# Designing a minibinder for small ubiquitin-related modifier

Target, small ubiquitin-related modifier: MGDEKKSNETEHINLKVLGQDNAVVQFKIKKHTPLRKLMGAYCERAGLSMQVVRFRFDGTPINETDTPTSLGMEEGDTIEVYQQQTGGYC

Starting binder: SPNLSLDEIYDEVVKIVGQYADVGDEELMLRMVRRLVANASKKDIKRIIARAKRELEREQAAKNKDPDKIEDARIRIKLLEKVLAAQ

Folding the sequences together gives this model.
């Protein structure tokens, strides 16, 4: 019996979230889960506001509705977190 | 604050699990639930667990069972029982 199609919809992958301090947080999520949920969990753990951080995959900003599938993420891929500059300092 | 009713506390547990269970972060959910009930008595936590168990029984008895609701209900009970045991 072909379980691949059902398994594909419930398939999980492990993703790494790399902070600017080189700390890594790992998440296991379903491939169709909106990455907003992962970003929210990271911010809650780190005590950060979603308004002051940006998330990127392969240099591309991650939108709240993106999923691992929509971005072509694979097992062990890394999401990078950047804190947005808050001052207009020269 | 001690102003939250038991129903309001339960509603917040539902939100926590709904938001974070899909990313598999049990440690985060446990931390948030522990903070939520930091001022609750053991008796109050037991009442919330009893409500969570009744909700699980209701979902399991439904003619059209929803596996995601059943799983979330089990997670809510697990988190609350861990918090109760840590007091």
């Amino acid at each position: 019996m072909g379980d691949e199609k059902k398994s594909n919809e419930t398939e999980h992958i492990n993703l790494k979230v790399l902070g600017q301090d080189n700390a890594v947080v790992q998440f296991k999520i379903k491939k169709h889960t909106p990455l907003r949920k992962l970003m929210g969990a990271y911010c809650e753990r780190a005590g950060l506001s979603m308004q002051v951080v940006r998330f990127r995959f392969d240099g591309t900003p991650i939108n709240e509705t993106d999923t691992p599938t929509s971005l072509g993420m694979e097992e062990g891929d890394t999401i990078e977190v950047y804190q947005q500059q808050t001052g207009g300092y020269c | 604050s001690p102003n939250l009713s038991l129903d309001e506390i339960y509603d917040e547990v539902v939100k926590i699990v709904g938001q974070y269970a899909d990313v598999g972060d049990e440690e985060l959910m446990l931390r948030m639930v522990r903070r939520l009930v930091a001022n609750a008595s053991k008796k109050d936590i037991k009442r919330i667990i009893a409500r969570a168990k009744r909700e699980l029984e209701r979902e399991q008895a439904a003619k059209n069972k929803d596996p995601d609701k059943i799983e979330d209900a089990r997670i809510r009970i697990k988190l609350l029982e861990k918090v109760l045991a840590a007091q």

Every structure and outcome here is a computational prediction, not a measurement.

## Step 1: p.Gly18Ile/p.Asp22Ser/p.Glu27Phe

Problem: What happens when binder helices 1 and 2 gain hydrophobic groups and their connecting loop loses an acid?

Solution: The variant ranks worse than the starting design. Neither can be placed reliably on the target, so contacts cannot explain the difference.

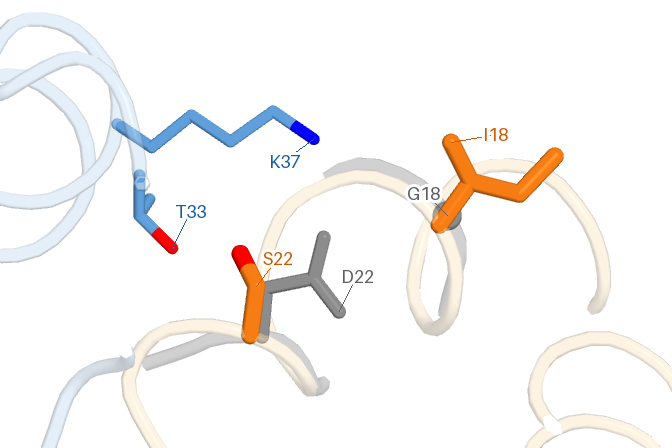
Replacements p.Gly18Ile/p.Asp22Ser near target Thr33 and Lys37, with old side chains gray, new ones orange and target residues blue. Throughout, dashed lines are the polar contacts of just the one model drawn; a bond that most other predictions lack is treated as absent in the text.

## Step 2: p.Tyr20Phe/p.Leu28Ile/p.Arg31His

Problem: How do modest changes to those two helices fare?

Solution: The calculation disfavors them. Removing a hydroxyl, shifting a branch and shortening a basic side chain leave the binding mode unresolved.

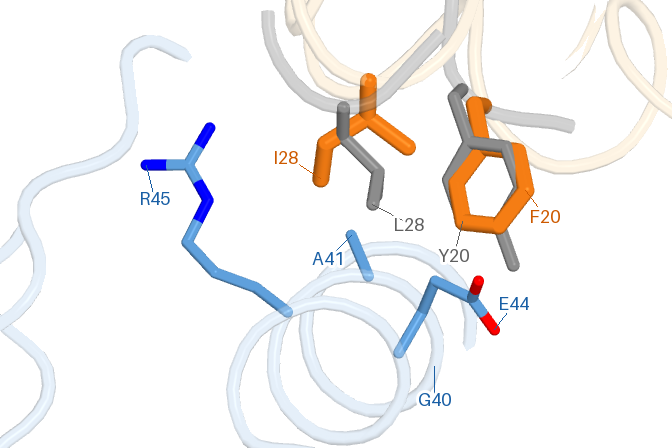
Replacements p.Tyr20Phe/p.Leu28Ile near target Ala41, Glu44 and Arg45.

## Step 3: p.Tyr20Arg/p.Val23Thr/p.Asp25Asn

Problem: What if helix 1 gains a positive charge and the loop takes two neutral polar residues?

Solution: Predicted affinity falls. The binder becomes more positive and less hydrophobic, and its position stays uncertain.

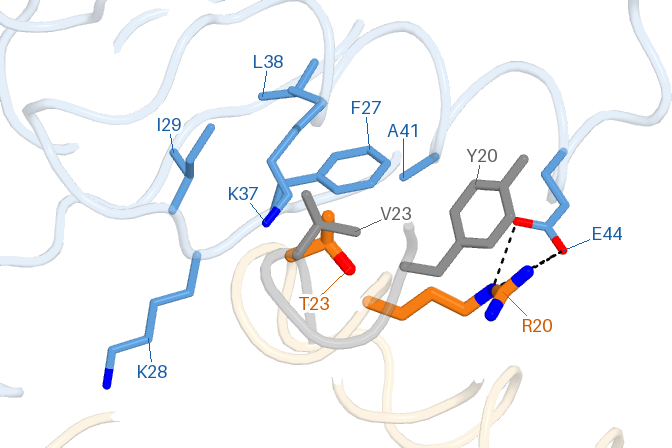
Replacements p.Tyr20Arg/p.Val23Thr near target Ile29, Leu38 and Ala41.

## Step 4: p.Asp22Ala/p.Val23Thr/p.Arg35Met

Problem: What comes of alanine and threonine in the loop, with methionine in helix 2?

Solution: This combination is predicted to be harmful. Two charges disappear, but no dependable interface emerges.

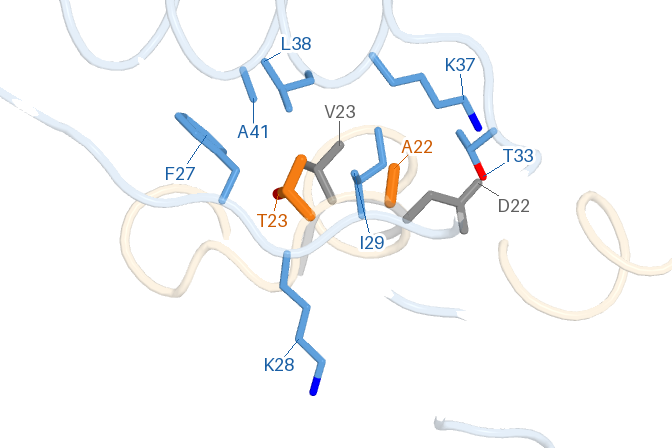
Replacements p.Asp22Ala/p.Val23Thr near target Ile29, Thr33 and Lys37.

## Step 5: p.Asp22Thr/p.Glu27Arg/p.Arg31Phe

Problem: How does a loop threonine fare alongside a charge reversal and an aromatic ring in helix 2?

Solution: The design ranks worse, again without trustworthy contacts to show why.

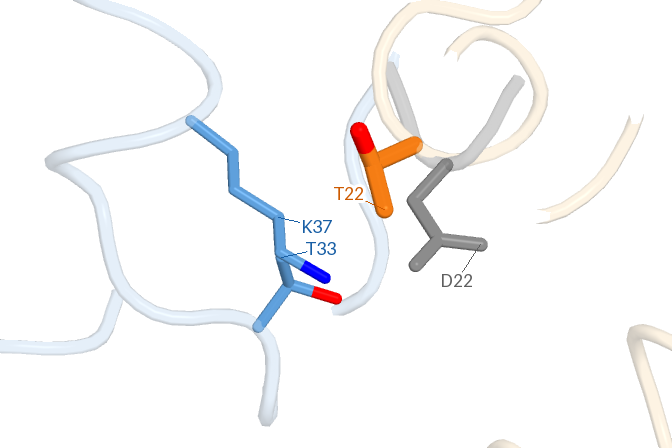
Replacement p.Asp22Thr near target Thr33 and Lys37.

## Step 6: p.Gln19Lys/p.Asp25Leu/p.Arg31Ile

Problem: What if helix 1 gains lysine while the loop and helix 2 each trade a charge for an aliphatic group?

Solution: These replacements are disfavored by the calculation. The added hydrophobic surface finds no definite place on the target.

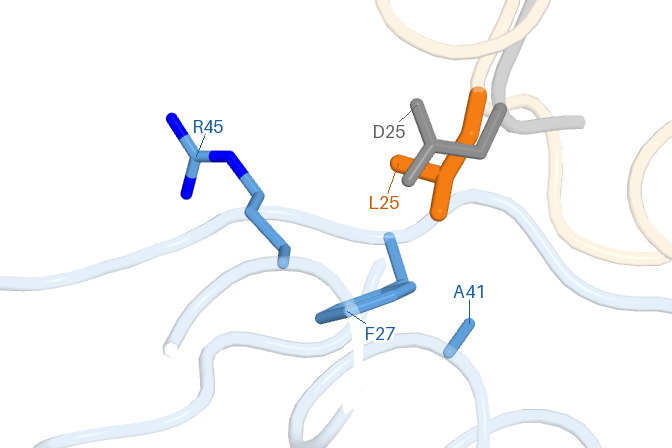
Replacement p.Asp25Leu near target Phe27, Ala41 and Arg45.

## Step 7: p.Tyr20Asn/p.Glu27Trp/p.Leu28Arg

Problem: What follows when helix 1 loses a ring and helix 2 gains tryptophan and arginine?

Solution: Predicted affinity drops, and the docking remains too uncertain to interpret. The starting design is still the running best.

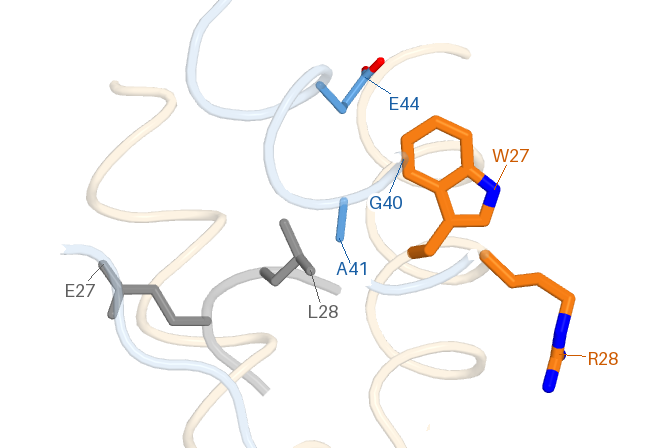
Replacements p.Glu27Trp/p.Leu28Arg near target Gly40, Ala41 and Glu44, with the old binder overlaid on the new pose.

## Step 8: p.Asp22Gly/p.Gly24Glu/p.Lys46Glu

Problem: What if the loop's glycine and one acidic position trade places, while helix 3 has a charge reversed?

Solution: The variant ranks far better and becomes the running best. A well-defined complex appears, with binder Gly22 and Glu24 forming backbone-to-backbone hydrogen bonds to target Lys30 and Lys28, respectively. Glu24 also rests against target His12 and Lys28 and hydrogen-bonds to His12. Binder Glu46 makes no lasting contact.

Glycine's flexibility may let the loop align with the target strand, while glutamate suits the basic surroundings. No replacement is tested alone, so the credit is shared.

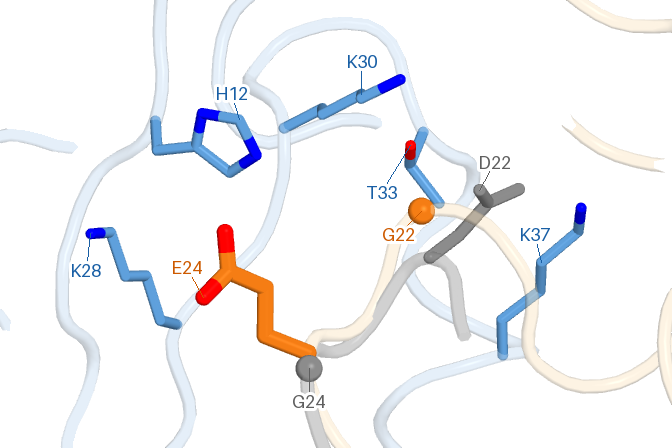
Replacements p.Asp22Gly/p.Gly24Glu near target His12, Lys28 and Lys30.

## Step 9: p.Gln19Lys/p.Arg35Val/p.Val83Ala

Problem: How does lysine in helix 1 fare with smaller side chains in helices 2 and 4?

Solution: Predicted affinity rises, and all three replacements join the running best. Binder residue 19 only grazes target Lys37, before and after. Valine at 35 gives up arginine's faint contact with target Glu44, and residue 83 has no stable contact in either form.

Elsewhere, binder Asp68 exchanges a hydrogen bond to target His32 for a salt bridge with Lys30, and binder Ala21 loses a backbone hydrogen bond to target Lys37. The gain may be indirect, as the replaced residues' contacts do not explain it.

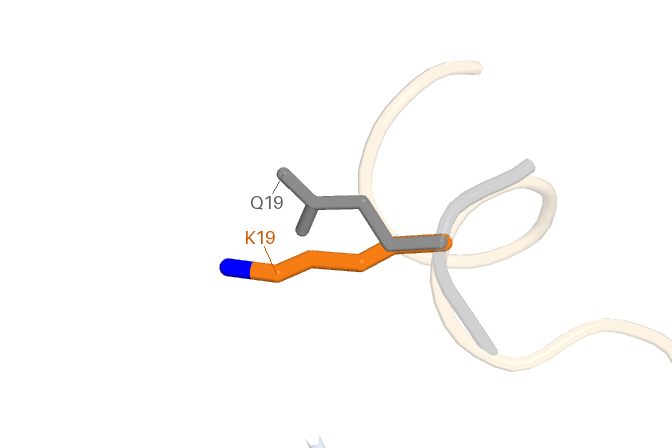
Replacement p.Gln19Lys, with no target residue near enough to draw.

## Step 10: p.Ala21Lys/p.Glu27Gln/p.Glu71Gln

Problem: What if the loop gains lysine and glutamates in helices 2 and 4 become amides?

Solution: The design ranks far worse and loses its defined placement. In the running best, binder Glu27 and Glu71 form salt bridges with target Arg45 and Lys30, which neutral glutamine cannot do. Binder Ala21 brushes target Thr33 and Lys37, so lysine there may add repulsion.

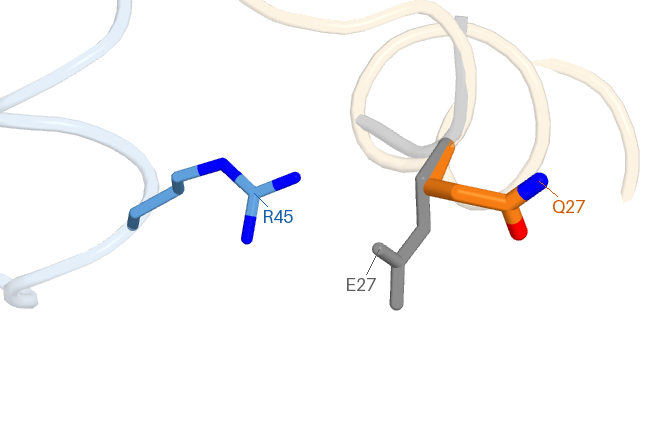
Replacement p.Glu27Gln near target Arg45, with the variant overlaid on the earlier pose.

## Step 11: p.Ala21Leu/p.Asp25Ser/p.Leu28Thr

Problem: What comes of leucine and serine in the loop, with threonine in helix 2?

Solution: The calculation strongly disfavors them, and the complex becomes uncertain. Binder Asp25 pairs with target Arg45, while binder Leu28 lies against target Ala41, Glu44 and Arg45. Serine lacks the charge and threonine offers less nonpolar surface, both plausible costs. Leucine at 21 may also crowd the interface.

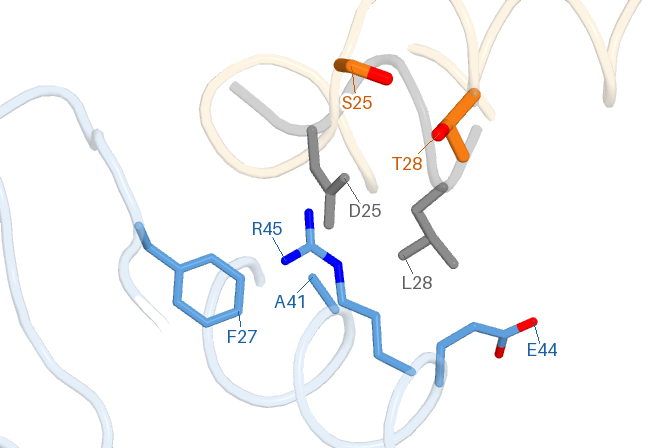
Replacements p.Asp25Ser/p.Leu28Thr near target Ala41, Glu44 and Arg45.

## Step 12: p.Glu24Arg/p.Glu27Ser/p.Leu28Met

Problem: How does a charge reversal in the loop fare with serine and methionine in helix 2?

Solution: Predicted affinity falls sharply, and no reliable arrangement survives. In the running best, binder Glu24 forms a salt bridge with target Lys28, which arginine would likely repel. Serine removes binder Glu27's pairing with target Arg45. Methionine preserves Leu28's hydrophobic character, but its own effect is unknown.

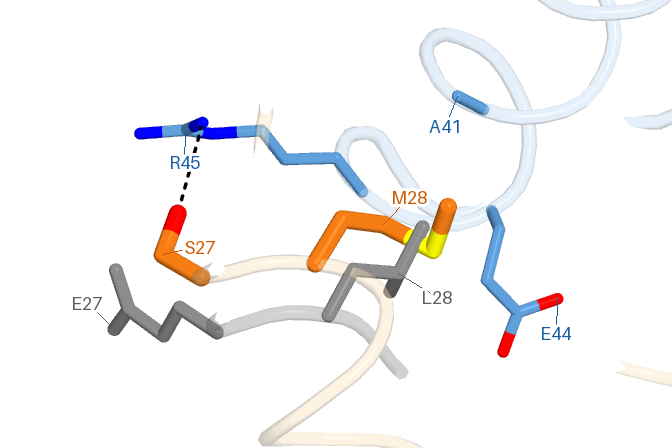
Replacements p.Glu27Ser/p.Leu28Met near target Ala41, Glu44 and Arg45.

## Step 13: p.Glu24Ala/p.Arg31Asn/p.Glu71Asp

Problem: What happens when side chains shorten in the loop and helices 2 and 4?

Solution: The set is predicted to be very harmful, leaving the docking unsettled. Alanine cannot keep binder Glu24's salt bridge to target Lys28, and aspartate at 71 may fall short of target Lys30. Replacing binder Arg31 removes a positive charge near target Arg45, but any relief is insufficient.

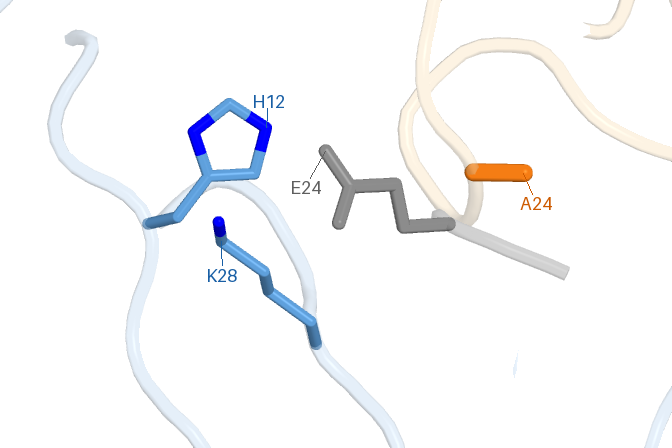
Replacement p.Glu24Ala near target His12 and Lys28.

## Step 14: p.Ala21Lys/p.Glu24Ser/p.Glu71Thr

Problem: What if hydroxyl groups replace acids in the loop and helix 4, alongside a loop lysine?

Solution: This variant ranks far worse, with no dependable interface. Hydroxyls can hydrogen-bond but cannot reproduce the salt bridges from binder Glu24 and Glu71 to target Lys28 and Lys30. As in step 10, fewer acids and an extra lysine probably mismatch this basic surface.

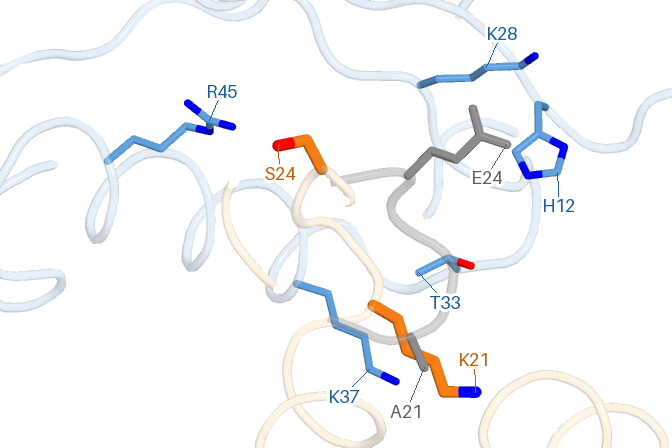
Replacements p.Ala21Lys/p.Glu24Ser near target Lys28, Thr33 and Lys37, with the variant overlaid on the earlier pose.

## Step 15: p.Gly22Trp/p.Glu24Trp/p.Met32Tyr

Problem: How do aromatic rings fare in the loop and helix 2?

Solution: They are heavily disfavored by the calculation, which no longer settles on a complex. Binder Gly22 and Glu24 bond to the target's backbone, an approach that tryptophans may obstruct, and Glu24's charge is lost too. Binder Met32 only skims target Glu44, so tyrosine's role is unclear.

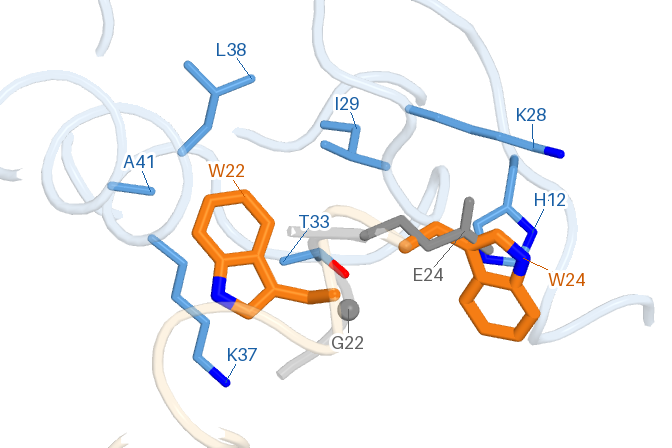
Replacements p.Gly22Trp/p.Glu24Trp near target Lys28, Ile29 and Lys37.

## Step 16: p.Leu6Pro/p.Gly22Asp/p.Arg47Lys

Problem: What if loop position 22 returns to aspartate, with proline in helix 1 and lysine in helix 3?

Solution: Predicted affinity drops steeply, and the binder's position becomes doubtful. Of the original residues, only Gly22 steadily contacts the target, through its backbone bond to Lys30. Aspartate may hinder that geometry, although proline could also disturb helix 1.

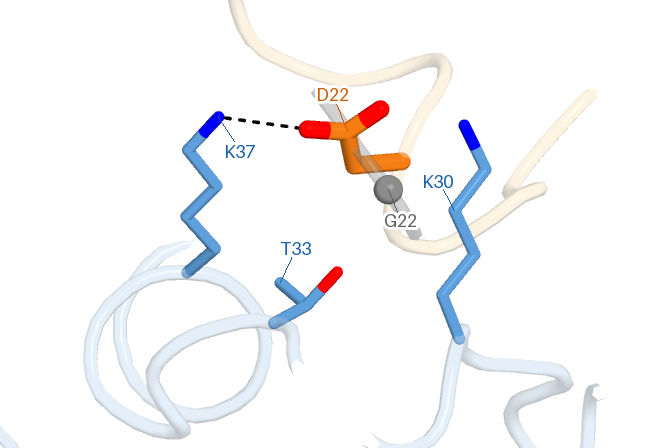
Replacement p.Gly22Asp near target Lys30, Thr33 and Lys37.

## Step 17: p.Ala21Trp/p.Asp25Trp/p.Asp68Gln

Problem: What follows from tryptophans at loop positions 21 and 25, with an amide in helix 4?

Solution: The design ranks far worse and lacks a credible placement. Binder Asp25 and Asp68 lose the charges that pair with target Arg45 and Lys30. Tryptophan may also be too large where Ala21 brushes target Thr33 and Lys37.

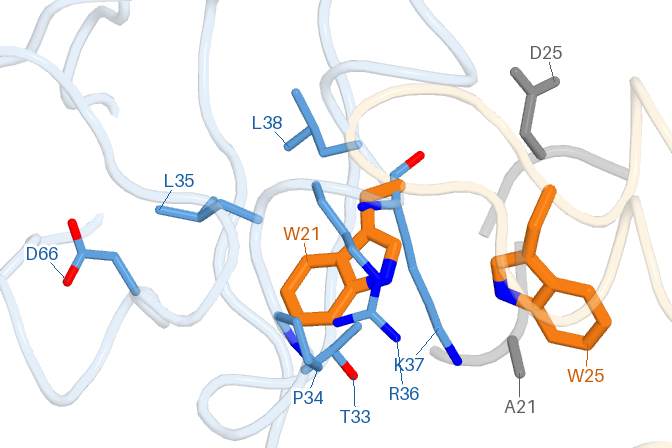
Replacements p.Ala21Trp/p.Asp25Trp near target Thr33, Lys37 and Leu38, with the variant overlaid on the earlier pose.

## The resulting design

The best design comes from step 9 and carries p.Gln19Lys/p.Asp22Gly/p.Gly24Glu/p.Arg35Val/p.Lys46Glu/p.Val83Ala. It ranks far better than the start, and its interface is predicted with confidence.

Final binder: SPNLSLDEIYDEVVKIVGKYAGVEDEELMLRMVRVLVANASKKDIERIIARAKRELEREQAAKNKDPDKIEDARIRIKLLEKALAAQ

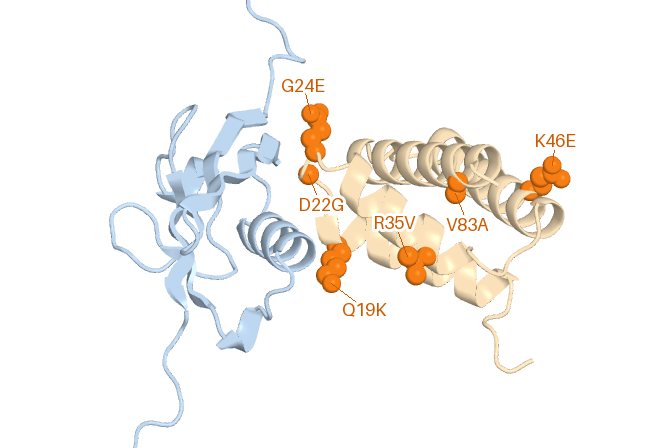
The final complex, with the target pale blue, the binder pale orange and side chains that differ from the start as orange spheres.

## What this target wants from a binder

The predictions favor a loop that pairs with the target's strand, with binder Gly22 and Glu24 bonding to the backbone of target Lys30 and Lys28. Binder Gly18 adds a backbone hydrogen bond to target Lys37.

They also favor acids facing the target's basic residues: binder Glu24 for Lys28, Asp25 and Glu27 for Arg45, and Asp68 and Glu71 for Lys30. Hydrophobic side chains complete the interface, with binder Val23 against target Ile29, Lys37 and Leu38, binder Tyr20 against target Ala41, and binder Leu28 against target Ala41, Glu44 and Arg45.

The calculations argue against removing those acids, enlarging Ala21 or Gly22, or putting positive charge at 21 or 24. Because replacements always come in groups, each single-position preference remains an inference.